The target was the predicted RNA-binding protein YcfA, a bacterial member of the HicA-like mRNA interferase family with a dsRBD-like fold.

Target sequence: MSPKRPTETPKEVIRRLLADGWTERRGKGDHRNFVKPGHGVVTVDTGVREIPIGTLRNIYRVAGWPW

Starting nanobody, numbered sequentially along the chain: QVQLVESGGGLVQAGDSLRLSCAASGRISSLSAVAWFRQAPGKEREFVAAILIDTGDTYYADSVRGRFTISKDNAKNTVNLRMNSLKSEDTAIYYCAAIGNAGAYTIEDESDYNYWGQGTQVTVSS

Folding the sequences together gives this model.
């Protein structure tokens, strides 16, 4: 079996979004929202230990990060 | 599953105003974003305006900025588009679209929108 792609935590993703110039906007509950002109919106669920791989891939697509 | 129904379309004169409404079958507070797209005859569907439900932030295509206003009404469970200073170029079928509970999306890209209404015709005569 091939190894699975490493998982990432909400804290790791939020740190990278902020370092990449994303601005936090008001969220709801455990969901924190980030926006960047010319890109879109990323909502990070801080209630999970690890971000599900499908959600993580979608974050990379919207953020323009190499997957 | 969310169903969206547009209303308020019609035939108006250039310079007139018109108000479109989008009613949702579920609570709009459960959605990430609601937007209006439009498609003129023979053209591709294009982004018009969006509102982020949690923040209230609004986004507009350059062609409508300053003339159109998108807003939400939590009590009526609707998202509305007030269109002022209408031009013949605004003639199109207007679609309400929504993004459900998504982790990431681009605001102006129709492919990120999960739910779509049937559309309402707006015709602006000169």
């Amino acid at each position: 079996m091939s190894p699975k792609r490493p998982t990432e935590t909400p804290k790791e993703v939020i740190r990278r979004l902020l370092a990449d110039g994303w601005t936090e906007r008001r969220g709801k509950g455990d969901h924190r929202n980030f926006v960047k002109p010319g890109h879109g919106v990323v909502t990070v669920d801080t209630g999970v230990r690890e971000i599900p791989i499908g959600t993580l891939r979608n974050i990379y697509r919207v953020a323009g990060w190499p997957w | 599953q969310v169903q969206l129904v547009e209303s308020g379309g019609g035939l108006v004169q250039a310079g007139d105003s018109l108000r479109l409404s989008c009613a949702a079958s579920g609570r709009i507070s459960s959605l990430s974003a609601v937007a209006w797209f439009r498609q003129a005859p023979g053209k591709e569907r294009e982004f018009v305006a969006a509102i982020l439900i949690d923040t209230g932030d609004t986004y507009y295509a350059d062609s409508v900025r300053g003339r159109f206003t998108i807003s939400k009404d939590n009590a009526k469970n609707t998202v509305n588009l007030r269109m002022n200073s209408l031009k013949s170029e605004d003639t199109a079928i207007y679609y309400c679209a929504a993004i459900g509970n998504a982790g990431a999306y681009t605001i102006e890209d129709e492919s990120d929108y999960n739910y779509w209404g049937q559309g309402t015709q707006v015709t602006v005569s000169s």

The structures and binding outcomes described here were all computed, and none rests on an affinity measurement.

The first variant, D54->G + N101->D + I107->V + S111->G, gave a predicted loss relative to the starting nanobody, which remained the parent. In CDR3, I107 had rested against target G40 and V41, whereas the shorter valine only grazed V41. Glycine at CDR2 position 54 gave up a few faint contacts, and positions 101 and 111 had no stable contact before or after. Reduced packing may have contributed, although the four mutations could not be separated.

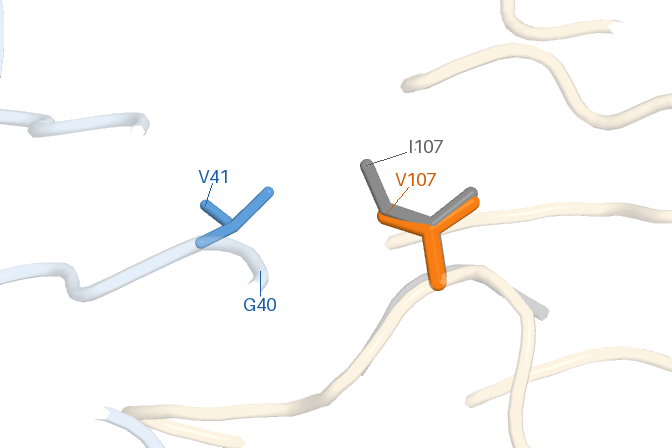
I107->V is shown beside target G40 and V41, with the old side chain in gray, the new one in orange and target residues in blue. The close-ups each come from a single predicted structure, whose polar contacts are dashed; the text counts only contacts that most of the models share.

D54->G + D57->E + N101->Y + Y105->P was expected to be a much weaker binder. It could not be placed reliably on the target, so its contacts were unknown. In the parent, D57 of CDR2 formed a salt bridge with target R25, and Y105 of CDR3 both packed against target V41 and hydrogen-bonded to its backbone. Proline lacks an amide hydrogen and restricts the chain, which could have disrupted that pairing.

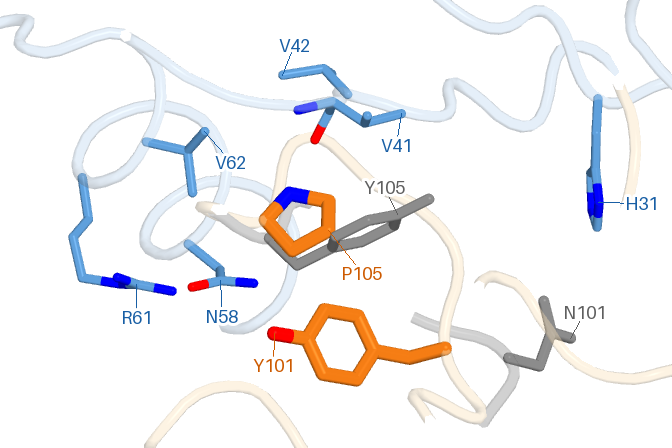
N101->Y and Y105->P are laid onto the parent's pose, with target H31, V41, V42, N58, R61 and V62.

With L31->D + T55->A + T106->N + E108->D came a predicted gain, and this variant became the parent. In CDR1, L31 had made no lasting contact, but aspartate hydrogen-bonded to target H31 and packed against H31 and T43. A carboxylate is a good partner for a histidine ring, making this the likeliest source of the gain. Elsewhere, binder A55 remained peripheral, N106 traded threonine's packing on target V62 for glancing contacts, and D108 stayed clear of the target.

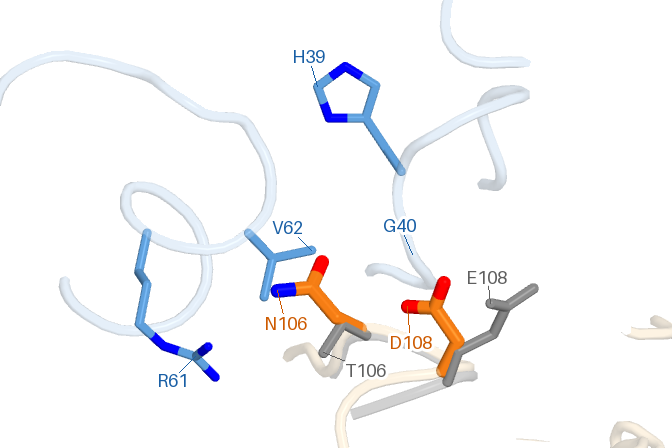
T106->N and E108->D are shown with target H39, G40, R61 and V62.

Y105->I + N106->D produced a large predicted loss. Isoleucine kept the backbone hydrogen bond with target V41 but lost the ring's packing against it. D106 gained a salt bridge with target R61, which was already paired with binder D112. The additional charge pair apparently counted for less than aromatic cover of the valine.

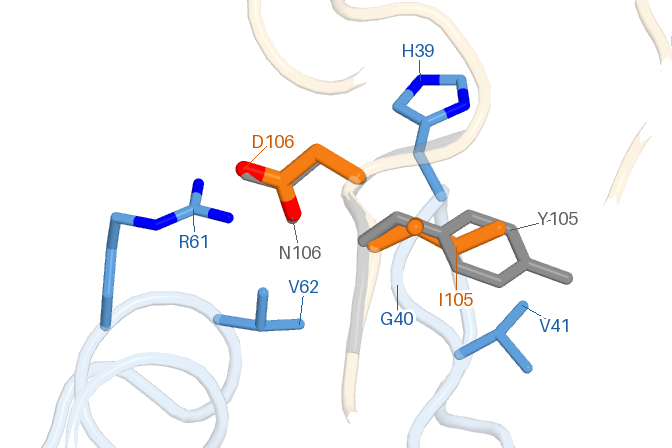
Y105->I and N106->D are shown with target H39, G40, V41, R61 and V62.

The variant D31->Y + D57->V + Y105->W + D112->M was also expected to be a far weaker binder. Tryptophan preserved both interactions with target V41, but the three lost aspartates took their polar contacts with them. Y31 and M112 no longer engaged the target, and V57 could only lie against R25. New packing by binder D54 on target K28 and by A102 on T43 seemingly could not replace a hydrogen bond and two salt bridges.

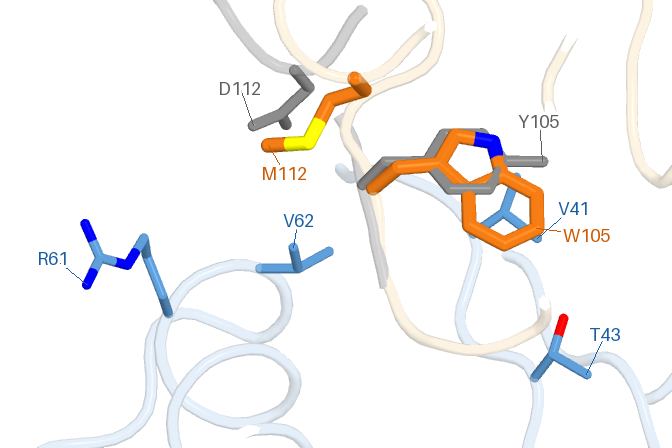
Y105->W and D112->M are shown with target V41, T43, R61 and V62.

A large predicted loss followed D57->I + Y59->R + A104->V + D112->S, for which no dependable pose emerged. The mutations removed both acidic partners of target R25 and R61, and put a positive charge where binder Y59 had brushed target V35. They also enlarged A104, which had nestled among target V42, N58, I59 and V62, where a branched side chain may not fit.

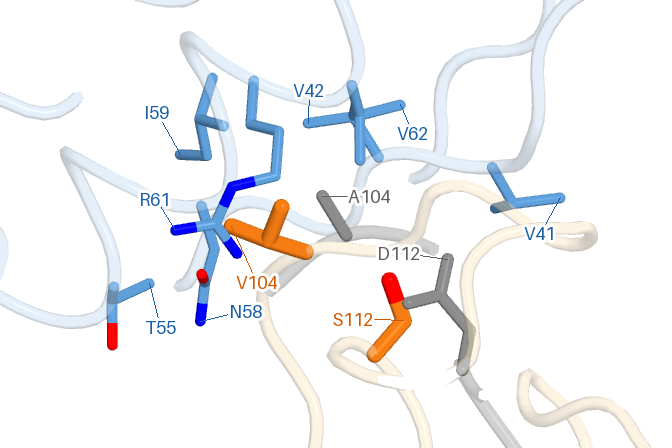
A104->V and D112->S are shown with target V41, V42, T55, N58, I59, R61 and V62.

D54->G + A55->G + Y105->F + N106->A left predicted binding essentially unchanged, and the parent was retained. Phenylalanine reproduced tyrosine's packing and backbone bond with target V41, suggesting that the hydroxyl was dispensable. The other three residues had made only marginal contacts, and trimming them removed little.

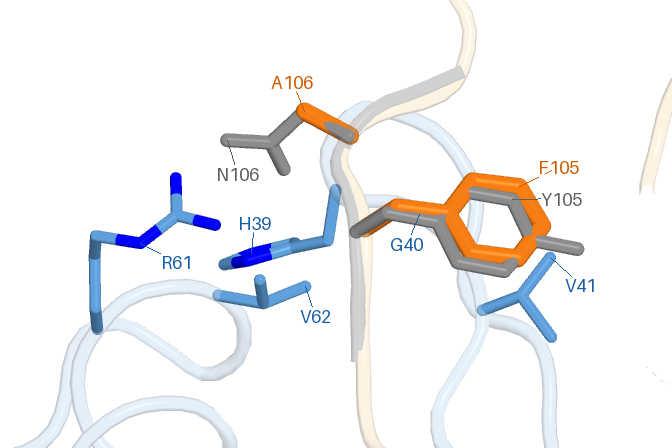
Y105->F and N106->A are shown with target H39, G40, V41, R61 and V62.

For D31->S + D54->W + A55->D + D112->E, the predicted loss was large. The nanobody shifted, with W54 lying against target H31 while S31 lost the contacts that aspartate had made there. D55 packed on target G27 and hydrogen-bonded to N33, and E112 retained the bridge to R61. Binder T58 and Y59 found new contacts, but L52 and Y105 both stopped packing on target V41, which was probably a poor exchange.

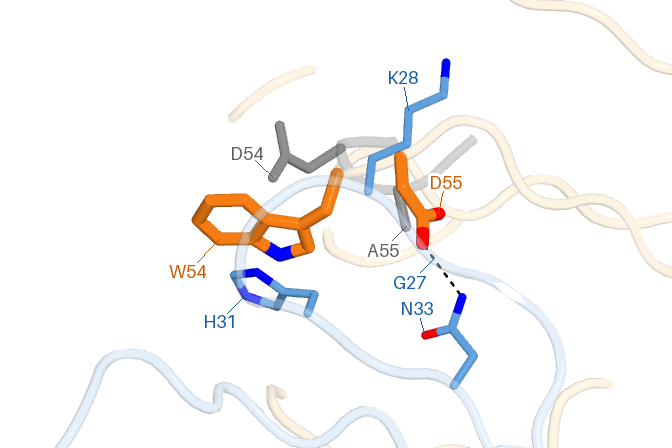
A55->D and D54->W are shown with target G27, K28, H31 and N33, with the old binder laid onto the new pose.

D54->G + A55->D + N106->M + I107->V was expected to bind about as well as the parent and was not carried forward. D55 formed a salt bridge with target R25, and M106 packed on H39, G40 and V62, while G54 and V107 made only light contact. The added interactions did not explain the neutral result, although a second acid may offer little to an arginine that already has a partner.

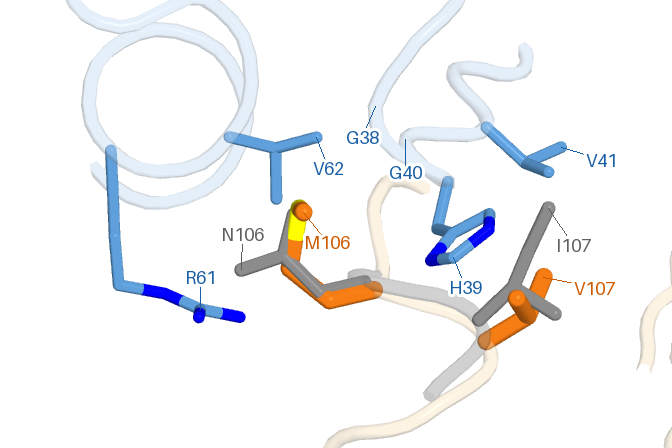
N106->M and I107->V are shown with target G38, H39, G40, V41, R61 and V62.

Combining D54->Y + D57->E + Y105->L + I107->T led to a large predicted loss. E57 kept the salt bridge with target R25, Y54 gained packing on G27 and K28, and T107 stayed marginal. Leucine at 105, like isoleucine earlier, held the backbone bond to target V41 without packing against it. This again suggested that a flat aromatic ring covered the valine better than an aliphatic group.

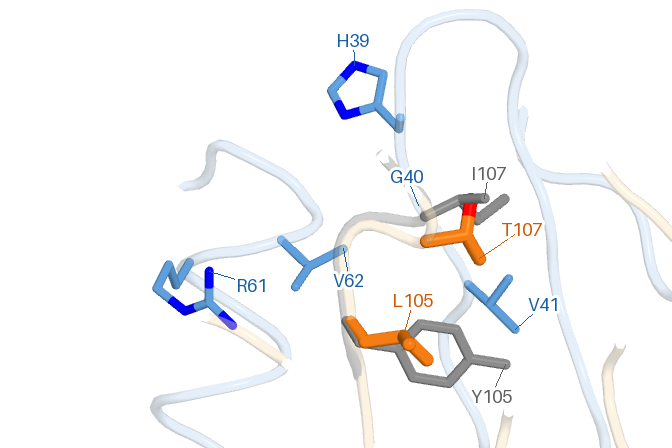
Y105->L and I107->T are shown with target H39, G40, V41, R61 and V62.

D54->H + D57->W + G103->Y + I107->S was expected to be a considerably weaker binder. In an altered pose, H54 packed on target K28, and W57 lay against R25 and V35 at the expense of the salt bridge. Y103 kept glycine's backbone bond to target T43 and added packing on target T43 and T55. However, A104 lost contact with target V42 and S107 made no stable contact, so the added bulk may have unseated CDR3.

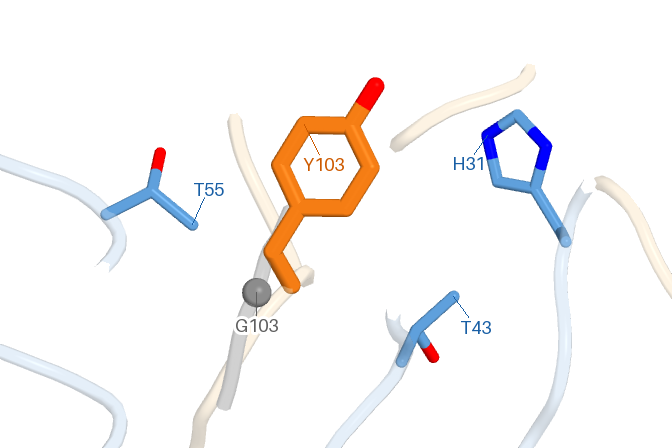
G103->Y is shown with target H31, T43 and T55.

A55->I + N101->D + G103->S + I107->V yielded a predicted gain and replaced the parent. Where alanine had scarcely reached the target, I55 packed on R25 and N33, plausibly using the nonpolar stretch of the arginine side chain. S103 preserved the backbone bond to target T43, and V107 now packed on target H39 and formed a backbone bond with it. D101 remained out of contact. Since V107 had appeared twice before without a gain, any benefit from it probably depended on its neighbours.

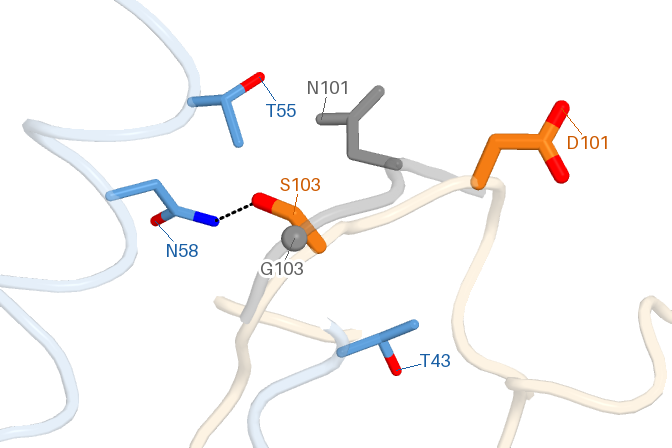
G103->S and N101->D are shown with target T43, T55 and N58.

The double mutant D54->L + G100->K was expected to be a stronger binder and became the parent in turn. D54 had by this stage formed a salt bridge with target K28. Leucine gave this up, packing instead on R26 and G27 and making a backbone hydrogen bond to R26. A close fit against this target loop may have been worth more than an exposed charge pair. Neither residue at CDR3 position 100 touched the target steadily, though an indirect effect of the lysine could not be excluded.

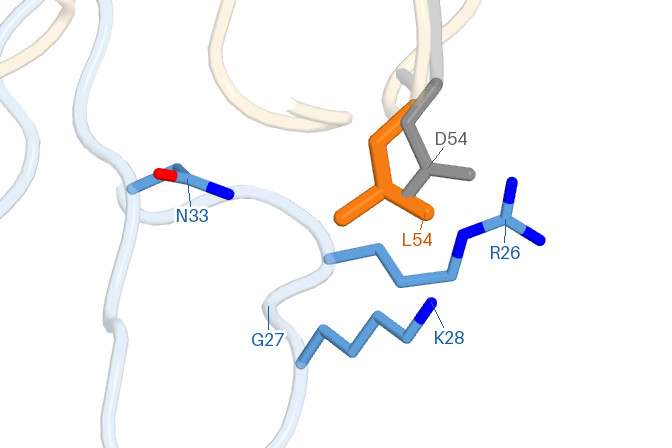
D54->L is shown with target R26, G27, K28 and N33.

L54->G + I55->G + S103->A + D109->V brought a large predicted loss. The two glycines removed the CDR2 packing along target R25, R26, G27 and N33. A103 kept the backbone bond to target T43 but lacked the hydroxyl with which serine bonded to N58 in this parent. V109 lost a faint contact with target R61, and D31 stopped packing on T43. Glycines at 54 and 55 had been tolerated earlier, presumably because there had then been little packing to lose.

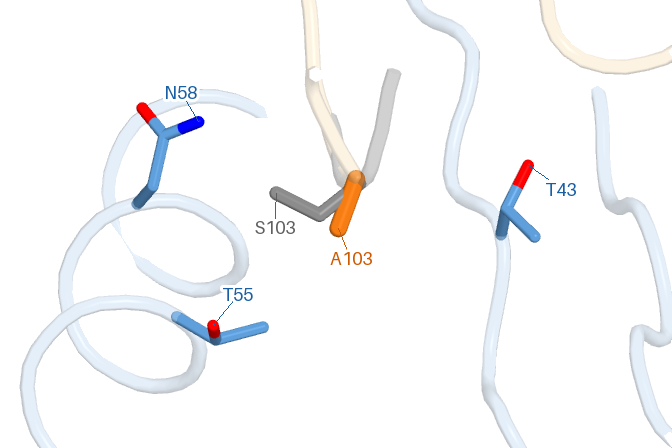
S103->A is shown with target T43, T55 and N58.

The predicted loss was likewise large for L54->Y + I55->L + A104->P + D112->E. The pose changed, and none of the four new residues held a contact, so the CDR2 packing and the bridge to target R61 disappeared. D31 also came away from target H31 and T43. Proline may have been especially disruptive, because A104 had bonded to target N58 through its backbone while packing among N58, I59 and V62.

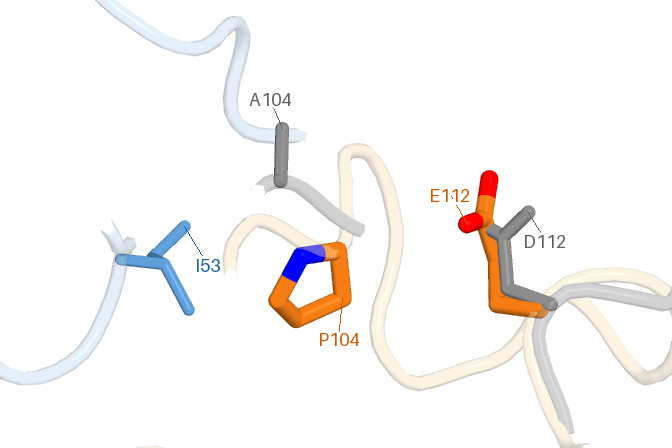
A104->P and D112->E are shown with the old binder laid onto the new pose, and the residue I53 is also drawn.

D31->L + L54->D + S103->G + N106->T, which restored four starting residues, was expected to be a weaker binder. L31 lost the contacts with target H31 and T43, and G103 lost the hydrogen bond to N58. D54 moved its contacts from target R26 toward K28, bonding to that residue's backbone, while T106 packed on H39. The result was consistent with a role for the polar side chains at binder positions 31 and 103.

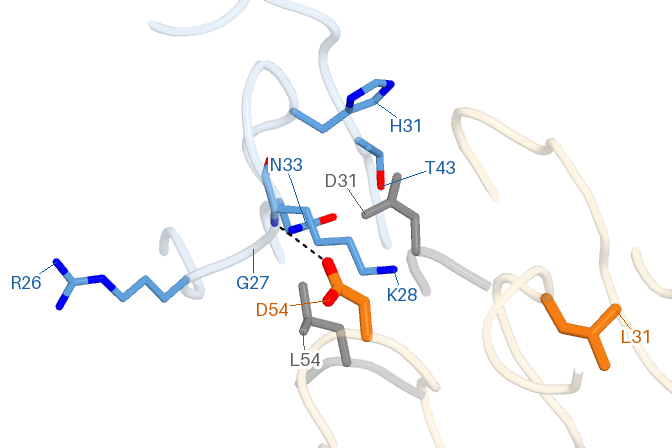
L54->D and D31->L are shown with target R26, G27, K28, H31, N33 and T43.

S103->L + N106->Q resulted in a predicted loss. Leucine kept the backbone bond to target T43 and packed on target T43 and T55, but it could not hydrogen-bond to N58, and D31 lost its packing on H31 and T43. Q106 gained hydrogen bonds to the backbone of target G40 and V62. As with tyrosine, a large residue at 103 appeared to gain contacts at the expense of others.

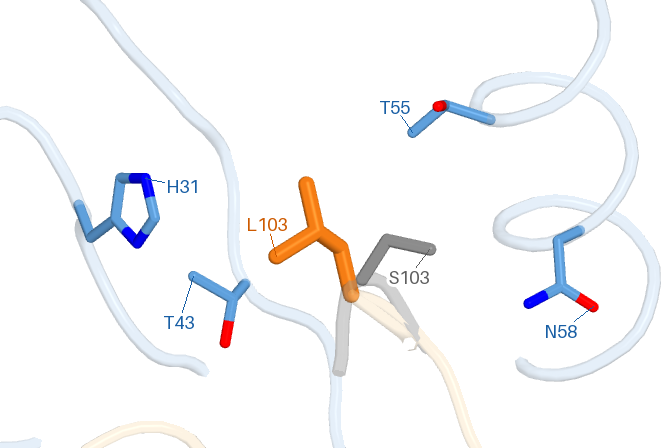
S103->L is shown with target H31, T43, T55 and N58.

L52->T + L54->K + D57->Y + D108->Y was expected to be a much weaker binder. In CDR2, T52 kept only a trace of leucine's packing on target V41, K54 made just fleeting contacts near the already basic R26, and Y57 exchanged the R25 salt bridge for packing on R25 and V35. Y108 packed on target G38 and H39 but lost the hydrogen bond that D108 made to H39 in this parent. Binder Y59 gained a bond to the backbone of target G40, while D31 and V107 lost packing. Once more, aromatic contacts did not appear to make up for lost polar ones.

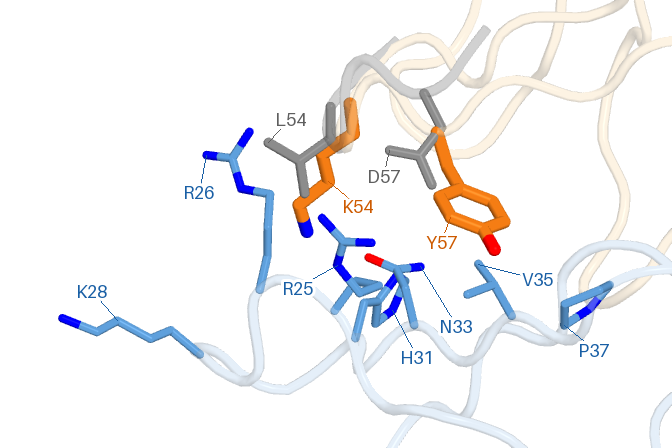
L54->K and D57->Y are shown with target R25, R26, K28, H31, N33, V35 and P37.

The best design overall was therefore the one produced by D54->L + G100->K. It differed from the start by L31->D + D54->L + T55->I + G100->K + N101->D + G103->S + T106->N + I107->V + E108->D, had a confidently modelled interface, and was expected to be a far stronger binder.

Final nanobody: QVQLVESGGGLVQAGDSLRLSCAASGRISSDSAVAWFRQAPGKEREFVAAILILIGDTYYADSVRGRFTISKDNAKNTVNLRMNSLKSEDTAIYYCAAIKDASAYNVDDESDYNYWGQGTQVTVSS

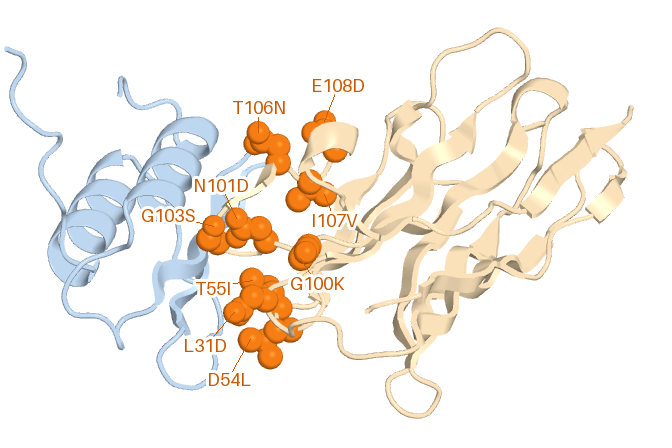
The whole final complex is shown with the target in pale blue, the binder in pale orange and the side chains that differ from the start as orange spheres.

Taken together, the predictions favored a CDR3 whose backbone paired with target H39, V41 and T43 through binder positions 107, 105 and 103. On the binder, they favored a small hydrogen-bonding serine at 103 and alanine at 104, both against target N58, with an aromatic ring at 105 and leucine at 52 covering V41. Aspartates at 57 and 112 suited target R25 and R61, and those at 31 and 108 suited H31 and H39. Leucine at 54 and isoleucine at 55 supplied packing along target R25 to G27 and N33. Because mutations always came in groups, these preferences remained inferences. The changes to avoid were replacement of the aspartates at 31, 57 or 112 (even by glutamate at the latter two), bulk at 103 or 104, proline at 104 or 105, and aliphatic side chains at 105.